A tryptophan in a short helix is the landmark of this binding site on an MmcQ-like protein from Pseudomonadota. It shares the site with a phenylalanine, some isoleucines and an assortment of polar and charged side chains.

The target sequence is: MADGADLRRMALALPGTTEAPHFDRAAFKADRIFVTLDSSERTANFKFTPDEQEFKCQLAPEVFKPIDNGWGRQGWTTAMLAEATPDDLQAALEMAHAHAVGKPKRKRSDGLVSGSSSGAESRW

The starting design, a minibinder of 67 residues, is: GPDGEVFTYDQVMQLADRVWVIAGQGDAEEKQAAYIKSLSPSARRALYDYLKVNDEDLAKVVEKYLN

Modelled complex:
């Protein structure tokens, strides 16, 4: 069983990570924000890839739930901290942190343009 | 809305989701402009602040309306 103090300690131990307020949440950022902690400290939102999100949600559905909107479809996932073990949190933090350091990876949009707008296409 | 509006993360995430959803539609630029123009100046600023750290490409779309 984990809590917000566990999350904060583990996140800040990752290379290059700092904490700052982001609206009413605490955000943890390396080159980019990869986890935010709810003001109640009961939940945290992790930035996963869609594949990583599917993996986590299938293996531990009581802990990890996709956010029900476009950000969730891009991989943002809510973790229920009271349901998570410290090992669950450590693995999730390392997974999300890996994508928040260095240059952002190029989006794969070739061949999958249905549902994409000119805005999404203009990234190319 | 009034200039003193304060937005939570969840509120602004929902505003940002609409910009993202519209981006997946036909005539996205025109529809995004109409949506963003319908927001108060404080809502546009909050939306930009959120997108600047969460989706910089969409932040550029909103930036055009931050007068």
């Amino acid at each position: 069983m984990a809590d917000g103090a566990d999350l904060r300690r583990m996140a800040l131990a990752l290379p290059g990570t700092t904490e700052a307020p982001h609206f009413d949440r605490a955000a943890f950022k390396a080159d980019r924000i990869f986890v935010t902690l709810d003001s109640s400290e009961r939940t945290a939102n992790f930035k996963f890839t869609p594949d990583e999100q599917e993996f986590k949600c299938q293996l531990a559905p009581e802990v990890f739930k996709p956010i029900d909107n476009g950000w969730g479809r891009q991989g943002w996932t809510t973790a229920m901290l009271a349901e998570a073990t410290p090992d669950d949190l450590q693995a999730a933090l390392e997974m999300a942190h890996a994508h928040a350091v260095g240059k952002p990876k190029r989006k794969r949009s070739d061949g999958l343009v249905s549902g994409s707008s000119s805005g999404a296409e203009s990234r190319w | 809305g009034p200039d003193g509006e304060v937005f939570t993360y969840d509120q602004v995430m929902q505003l940002a989701d609409r910009v993202w959803v519209i981006a997946g539609q036909g005539d996205a630029e025109e529809k995004q402009a109409a949506y963003i123009k319908s927001l108060s100046p404080s809502a546009r600023r909050a939306l930009y602040d959120y997108l600047k750290v969460n989706d910089e490409d969409l932040a550029k779309v909103v930036e055009k309306y931050l007068n």

All structures and binding outcomes described here are computed, and none is measured in a laboratory.

The binder faces that tryptophan, target Trp71, and the phenylalanine, target Phe23, mainly with helices 1 and 3. Each candidate makes one binder mutation in the working design, meaning the best design so far, and is compared with it. A mutation is carried forward only where stated.

## Ala28 to phenylalanine

What does p.Ala28Phe do in the binder's helix 2? The candidate is predicted to bind more weakly. Ala28 has no stable contact with the target, and with phenylalanine the binder cannot be placed reliably. The bulky ring may disturb the binder's own packing, but the contacts offer no explanation.

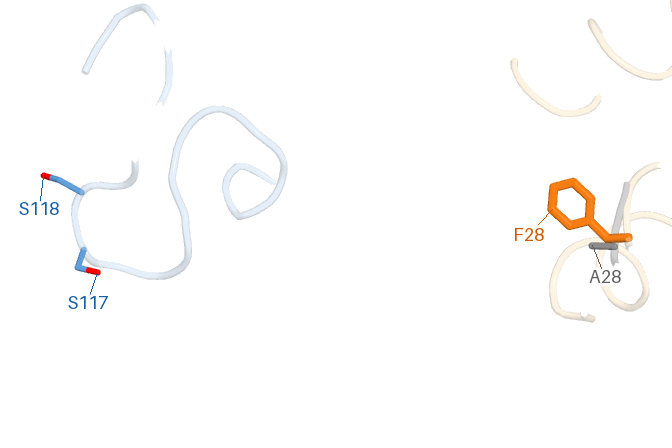
The p.Ala28Phe site near target Ser117 and Ser118, with the old side chain gray, the new one orange and target residues blue. Dashes in these pictures mark polar contacts in a single prediction; only those that persist from model to model count as bonds in the text.

## Ala16 to valine

How does p.Ala16Val fare in helix 1? Predicted affinity decreases sharply. The methyl group of Ala16 rests against target Trp71, whereas the valine variant has no dependable binding geometry. The likely reason is that the helix lies too close to the indole ring to admit a branched side chain.

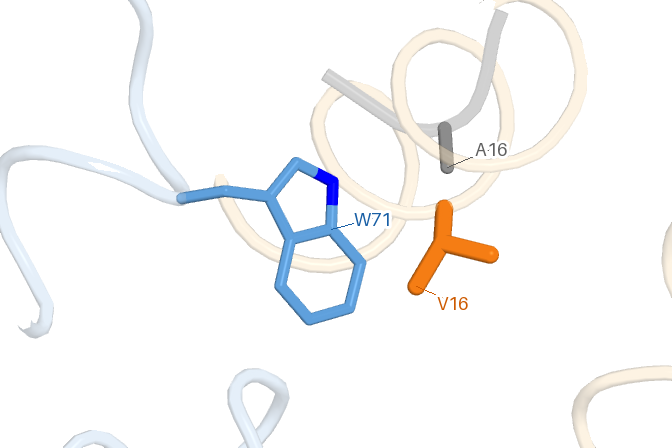
Mutation p.Ala16Val beside target Trp71.

## Tyr50 to phenylalanine

What follows when p.Tyr50Phe removes a hydroxyl from helix 3? The candidate is predicted to bind far more tightly and becomes the working design. Both rings lie against target Phe23 and Trp71, and elsewhere binder Tyr9 loses its contact with Phe23, so the contacts alone do not explain the gain. Plausibly, burying a hydroxyl in this nonpolar patch strips away its water without compensation, a cost that phenylalanine avoids.

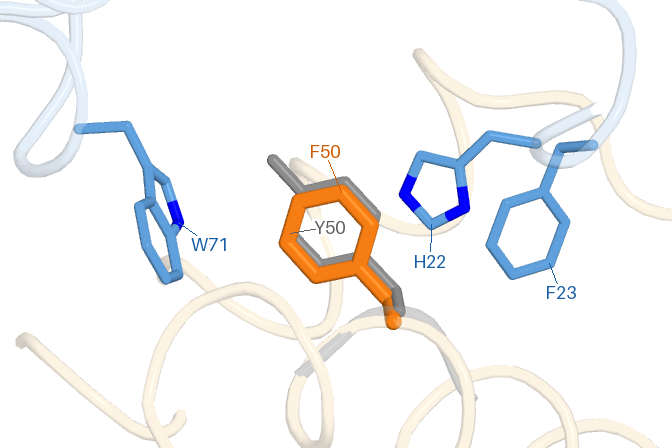
Mutation p.Tyr50Phe with target His22, Phe23 and Trp71.

## Val12 to alanine

Does trimming a helix 1 side chain with p.Val12Ala matter? Predicted affinity is about the same, and valine stays. Alanine touches target Phe23 as valine does, and binder Tyr9 regains contact with that ring. The extra methyl groups of valine appear to add little.

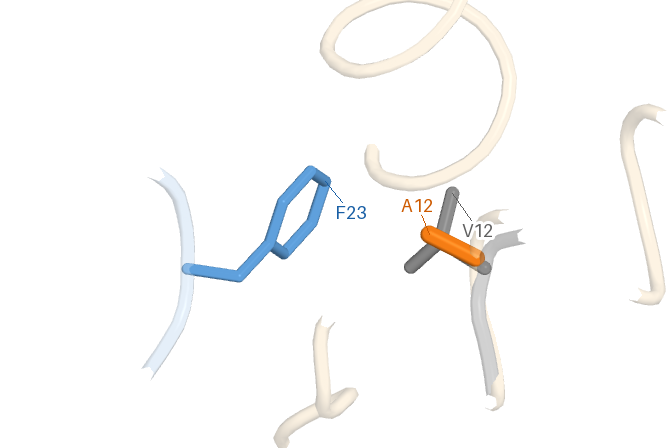
Mutation p.Val12Ala next to target Phe23.

## Tyr9 to leucine

What happens when p.Tyr9Leu puts an aliphatic side chain at the start of helix 1? The predicted effect is strongly negative. Tyr9 lies against target His22 and Arg25 and makes a backbone hydrogen bond to Asp24. Leucine keeps these interactions and adds target Phe23 and Thr36.

Elsewhere, however, binder Met13 parts from target Ile67, binder Val53 parts from target Ile33, and binder Asn54 loses a hydrogen bond to target His22. The flat ring may suit histidine and arginine in a way that helps seat the whole binder.

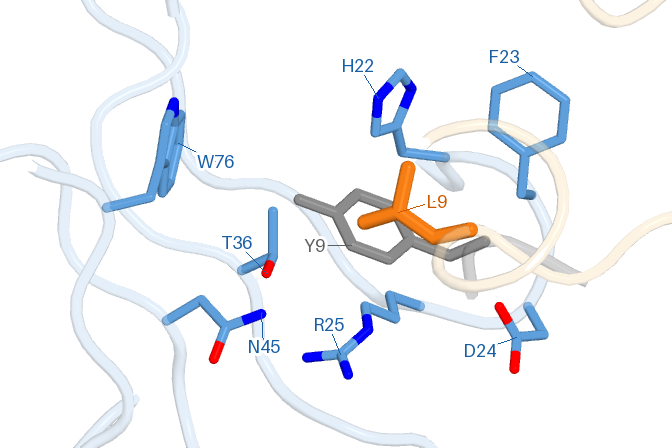
Mutation p.Tyr9Leu among target His22, Phe23, Asp24, Arg25 and Thr36.

## Trp20 to alanine

How does the design respond when p.Trp20Ala removes a large ring from helix 1? It performs about equally in silico, so the mutation is set aside. Trp20 covers target Gly70 and Gln74, while alanine makes no lasting contact, and binder Asn54 loses its hydrogen bond to target His22. Despite its size, this indole seems to bring little net benefit.

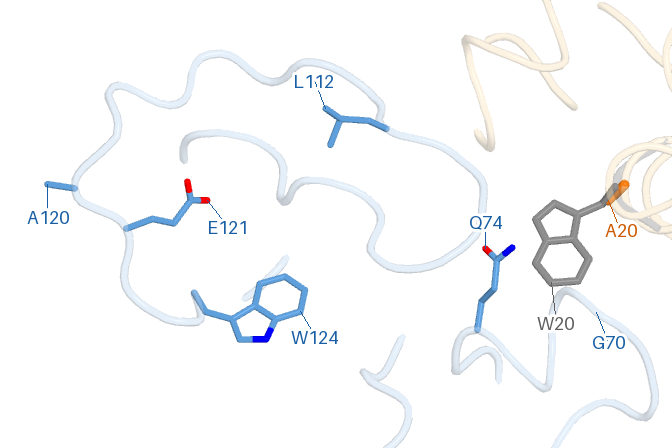
Mutation p.Trp20Ala with target residues including Gly70 and Gln74.

## Val21 to alanine

What does p.Val21Ala change, one step along helix 1? The predicted effect is neutral, and valine is retained. Neither side chain engages the target consistently, so shortening this one removes nothing evident from the interface.

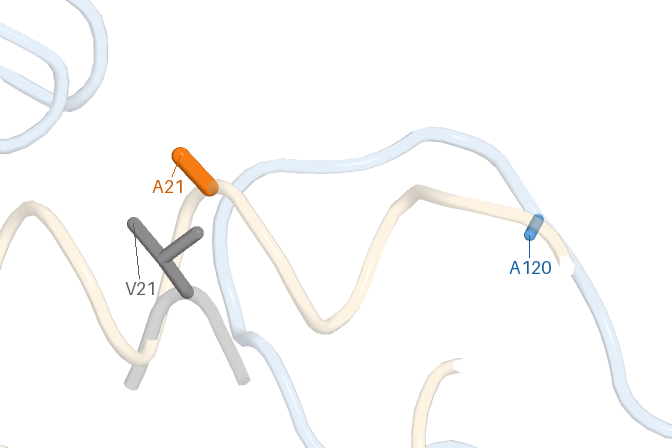
Mutation p.Val21Ala near target Ala120.

## Gln14 to glutamate

Does the negative charge of p.Gln14Glu make a difference in helix 1? Predicted affinity holds level, and the working design keeps glutamine. Gln14 only grazes target Asn69, whereas glutamate forms a hydrogen bond with it. Such a bond may merely replace bonds to water, leaving little net gain.

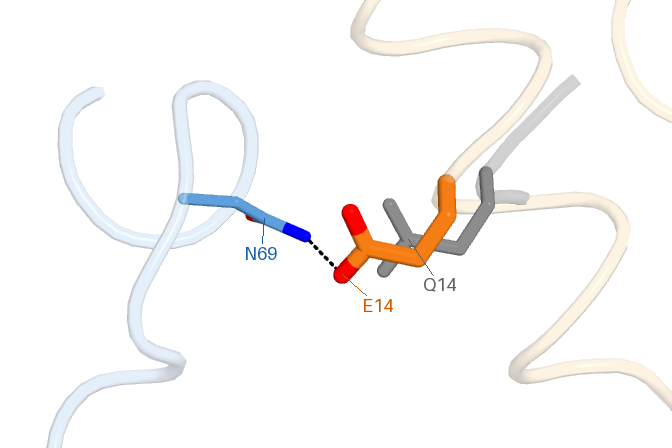
Mutation p.Gln14Glu beside target Asn69.

## Val21 to serine

How does a small polar residue, introduced by p.Val21Ser, compare? The candidate is predicted to bind about as tightly and is not adopted. Like valine and alanine, serine forms no persistent target contact, which suggests that the interface is indifferent to modest changes of size or polarity here.

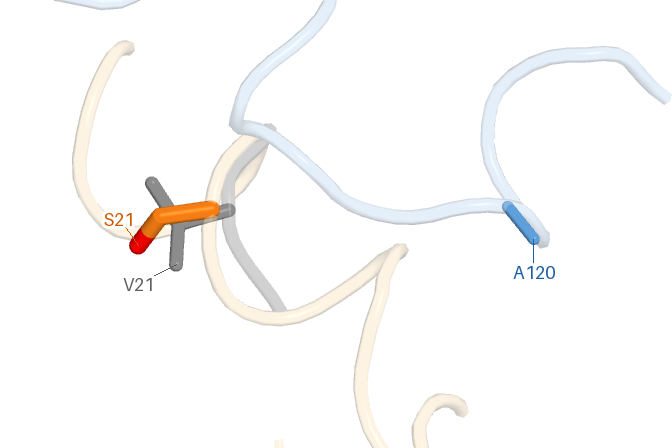
Mutation p.Val21Ser near target Ala120.

## Asp55 to tyrosine

What comes of p.Asp55Tyr, in the loop after helix 3? It underperforms in silico. Asp55 just brushes target Trp71, while tyrosine leans against that ring and hydrogen-bonds to target Trp76.

The binder also shifts. Its Trp20 trades target Gly70 for Trp71, and its Asn54 gives up target His22 and Trp71 for a hydrogen bond to the backbone of target Ile33. Accommodating the ring may cost more than the new contacts return.

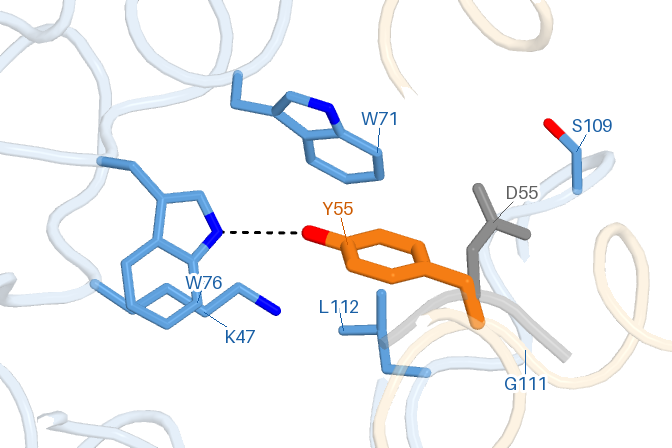
Mutation p.Asp55Tyr with target residues including Lys47, Trp71 and Trp76.

## Asp55 to leucine

How does p.Asp55Leu fare at the same loop position? Predicted affinity is essentially unchanged, and aspartate remains. Leucine makes fuller contact with target Trp71 and reaches Glu121 as the binder moves on the target. Binder Asp17 gains a salt bridge to target Arg123, binder Trp20 meets the same arginine, and binder Asn54 hydrogen-bonds to the backbone of target Trp124.

Meanwhile binder Trp20, Leu51 and Asn54 lose their contacts with target Gly70, Trp71 and His22, respectively. The gains and losses may roughly cancel.

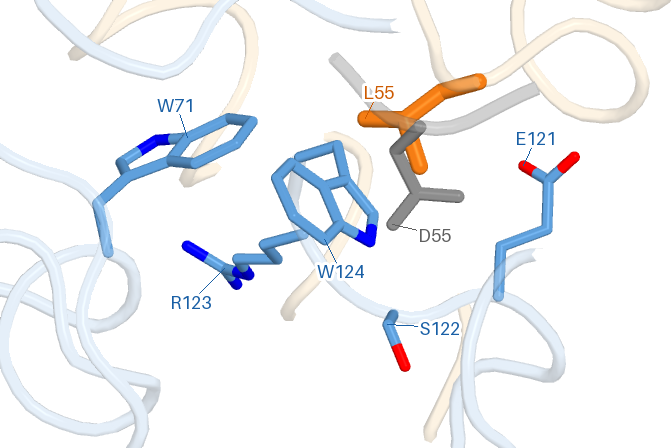
Mutation p.Asp55Leu with target Trp71 and Glu121 through Trp124.

## Asp10 to glutamine

What is the result of removing a charge from helix 1 with p.Asp10Gln? The candidate is predicted to bind far more weakly. Asp10 forms a salt bridge with target Arg25, but glutamine finds no regular partner. Although binder Tyr9 picks up target Phe23, the size of the loss suggests that the charge pair is an anchor of the interface.

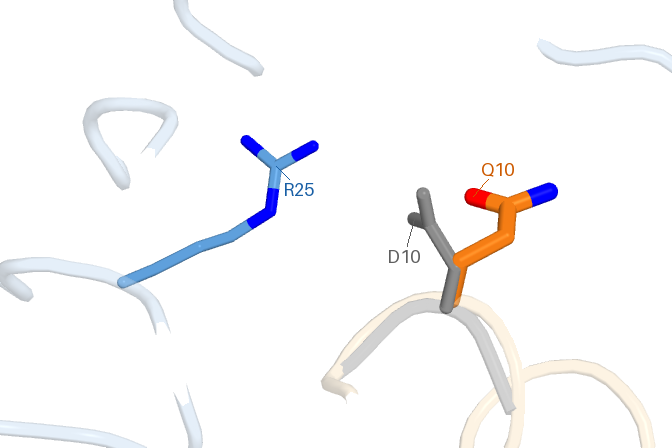
Mutation p.Asp10Gln beside target Arg25.

## Val53 to glutamate

What if p.Val53Glu swaps a nonpolar residue in helix 3 for an acidic one? Predicted affinity increases, and this candidate becomes the working design. Valine touches only target Ile33. Glutamate preserves that contact, lies against target His22 and forms a salt bridge with Lys29. Its methylene groups probably take over the packing role of valine while its carboxylate reaches the positive charge.

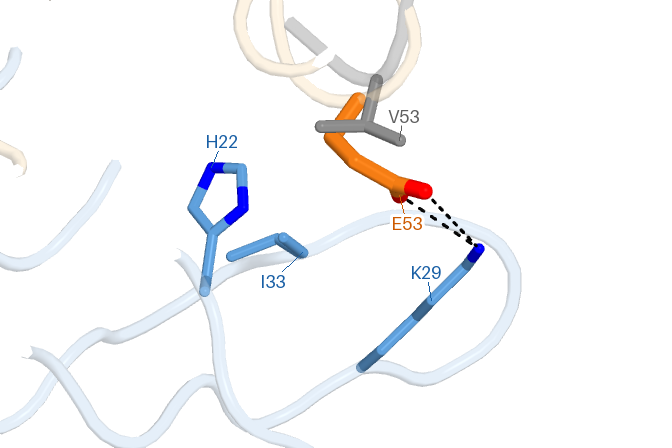
Mutation p.Val53Glu with target His22, Lys29 and Ile33.

## Glu53 to arginine

How does reversing that charge with p.Glu53Arg turn out? The predicted effect is negative, so glutamate stays. Arginine still contacts target His22 and Ile33 and adds a hydrogen bond to the backbone of Pro21, but the salt bridge disappears and the binder shifts. Since valine, glutamate and arginine all reach target Ile33, pairing with Lys29 is the likeliest advantage of glutamate.

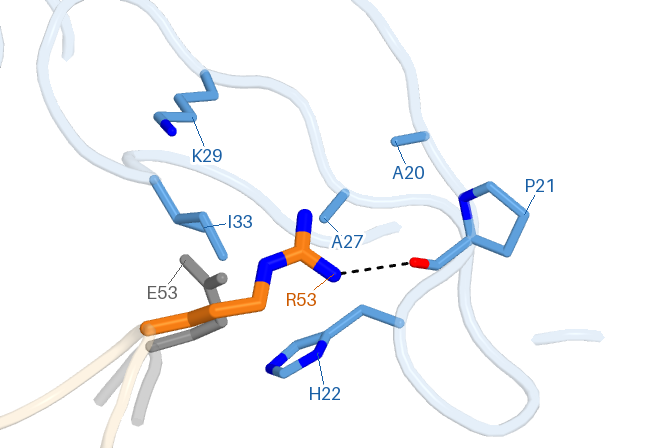
Mutation p.Glu53Arg among target Pro21, His22, Lys29 and Ile33.

## Trp20 to leucine

What does a medium-sized aliphatic residue do when p.Trp20Leu places it in helix 1? The candidate outperforms the working design in silico and replaces it. Leucine retains the contacts of tryptophan with target Gly70 and Gln74 and also reaches Trp71. Given that alanine only matches tryptophan here, shape seems to count for more than bulk, with leucine fitting the target helix better than either.

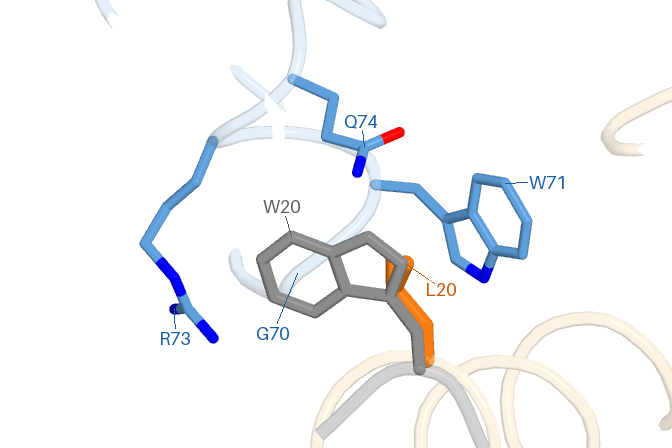
Mutation p.Trp20Leu with target Gly70, Trp71, Arg73 and Gln74.

## Val12 to alanine in a new background

Does p.Val12Ala behave differently with Glu53 and Leu20 in the binder? Again the predicted effect is negligible, and valine is kept. Either residue contacts target Phe23. With alanine, binder Asp49 also meets that ring, while binder Asn54 loses its hydrogen bond to target His22. A small nonpolar side chain appears sufficient in both backgrounds.

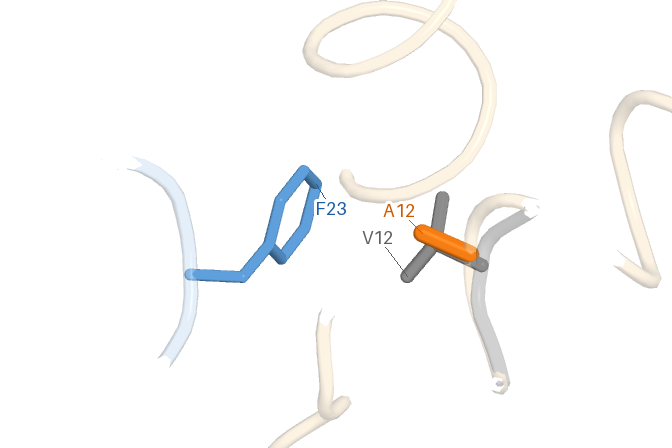
Mutation p.Val12Ala alongside target Phe23.

## Gly24 to serine

What does adding a side chain with p.Gly24Ser do late in helix 1? The candidate ties with the working design in silico and is not carried forward. Neither glycine nor serine holds a contact with the target, consistent with a position outside the interface.

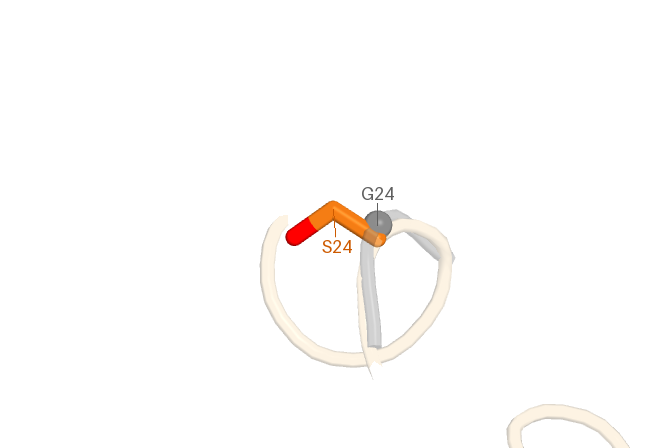
Mutation p.Gly24Ser, with no target residue near enough to draw.

## Glu63 to lysine

How does the charge reversal p.Glu63Lys play out in helix 4? Predicted affinity scarcely moves, and glutamate remains. Neither residue has a regular partner on the target, which probably explains why charge matters less here than at binder positions 10 and 53.

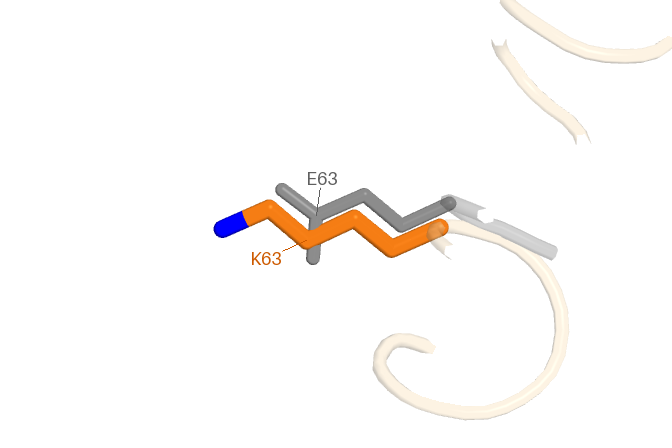
Mutation p.Glu63Lys, with no target residue within drawing range.

## Tyr9 to glutamine

What happens when p.Tyr9Gln exchanges the aromatic ring for a flexible amide? Predicted affinity decreases steeply, and tyrosine stays. Glutamine keeps the backbone hydrogen bond to target Asp24, lies against Arg25 and Thr36, and hydrogen-bonds to both and to Asn45, but it no longer touches target His22. Binder Met13 also gains contact with target Trp76, and binder Glu53 gains a backbone hydrogen bond to target Lys47.

Both leucine and glutamine thus add contacts at this position yet fare much worse, suggesting that the broad, rigid side chain of tyrosine supplies a fit that neither can reproduce.

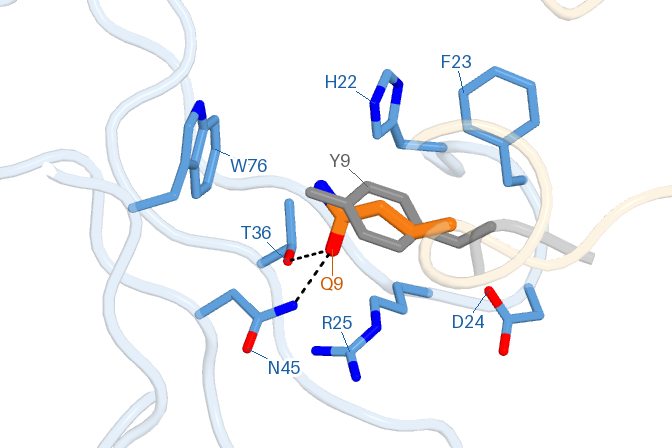
Mutation p.Tyr9Gln among target His22, Asp24, Arg25, Thr36 and Asn45.

## What the predictions favor

The best design of the series carries p.Tyr50Phe, p.Val53Glu and p.Trp20Leu. It is predicted to bind far more tightly than the starting design, and its interface is modelled with confidence.

Its sequence is: GPDGEVFTYDQVMQLADRVLVIAGQGDAEEKQAAYIKSLSPSARRALYDFLKENDEDLAKVVEKYLN

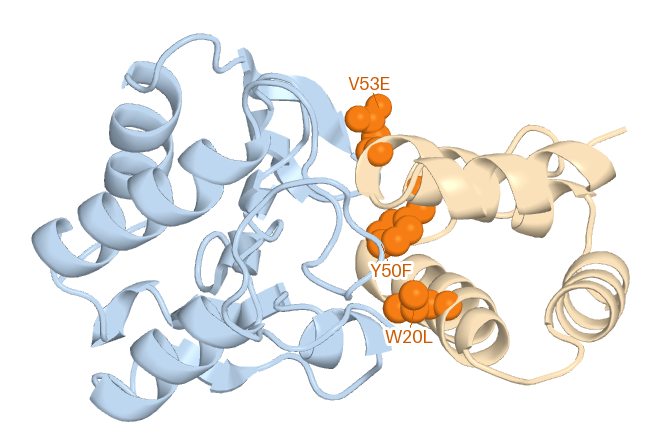
The whole final complex, with the target pale blue, the binder pale orange and side chains that differ from the start as orange spheres.

Around target Phe23 and Trp71, the predictions favor closely fitted nonpolar side chains: phenylalanine over tyrosine at binder position 50, a small alanine at 16 and leucine at 20. At the polar part of the site, they favor binder Tyr9 against target His22 and Arg25, together with acidic residues opposite the positive charges, binder Asp10 for target Arg25 and binder Glu53 for target Lys29.

Binder Thr8, Met13, Asp17, Ala46, Leu51 and Asn54 also line the interface, but no candidate tests their preferences. Position 12 accepts valine or alanine, and the mutations tried at 14, 21, 24 and 63 leave predicted affinity about the same.

The predictions argue against valine at binder position 16, leucine or glutamine at 9, loss of the charge at 10, arginine at 53, phenylalanine at 28 and tyrosine at 55, although leucine is tolerated at 55. On this target, they reward matching shape and charge more reliably than adding contacts.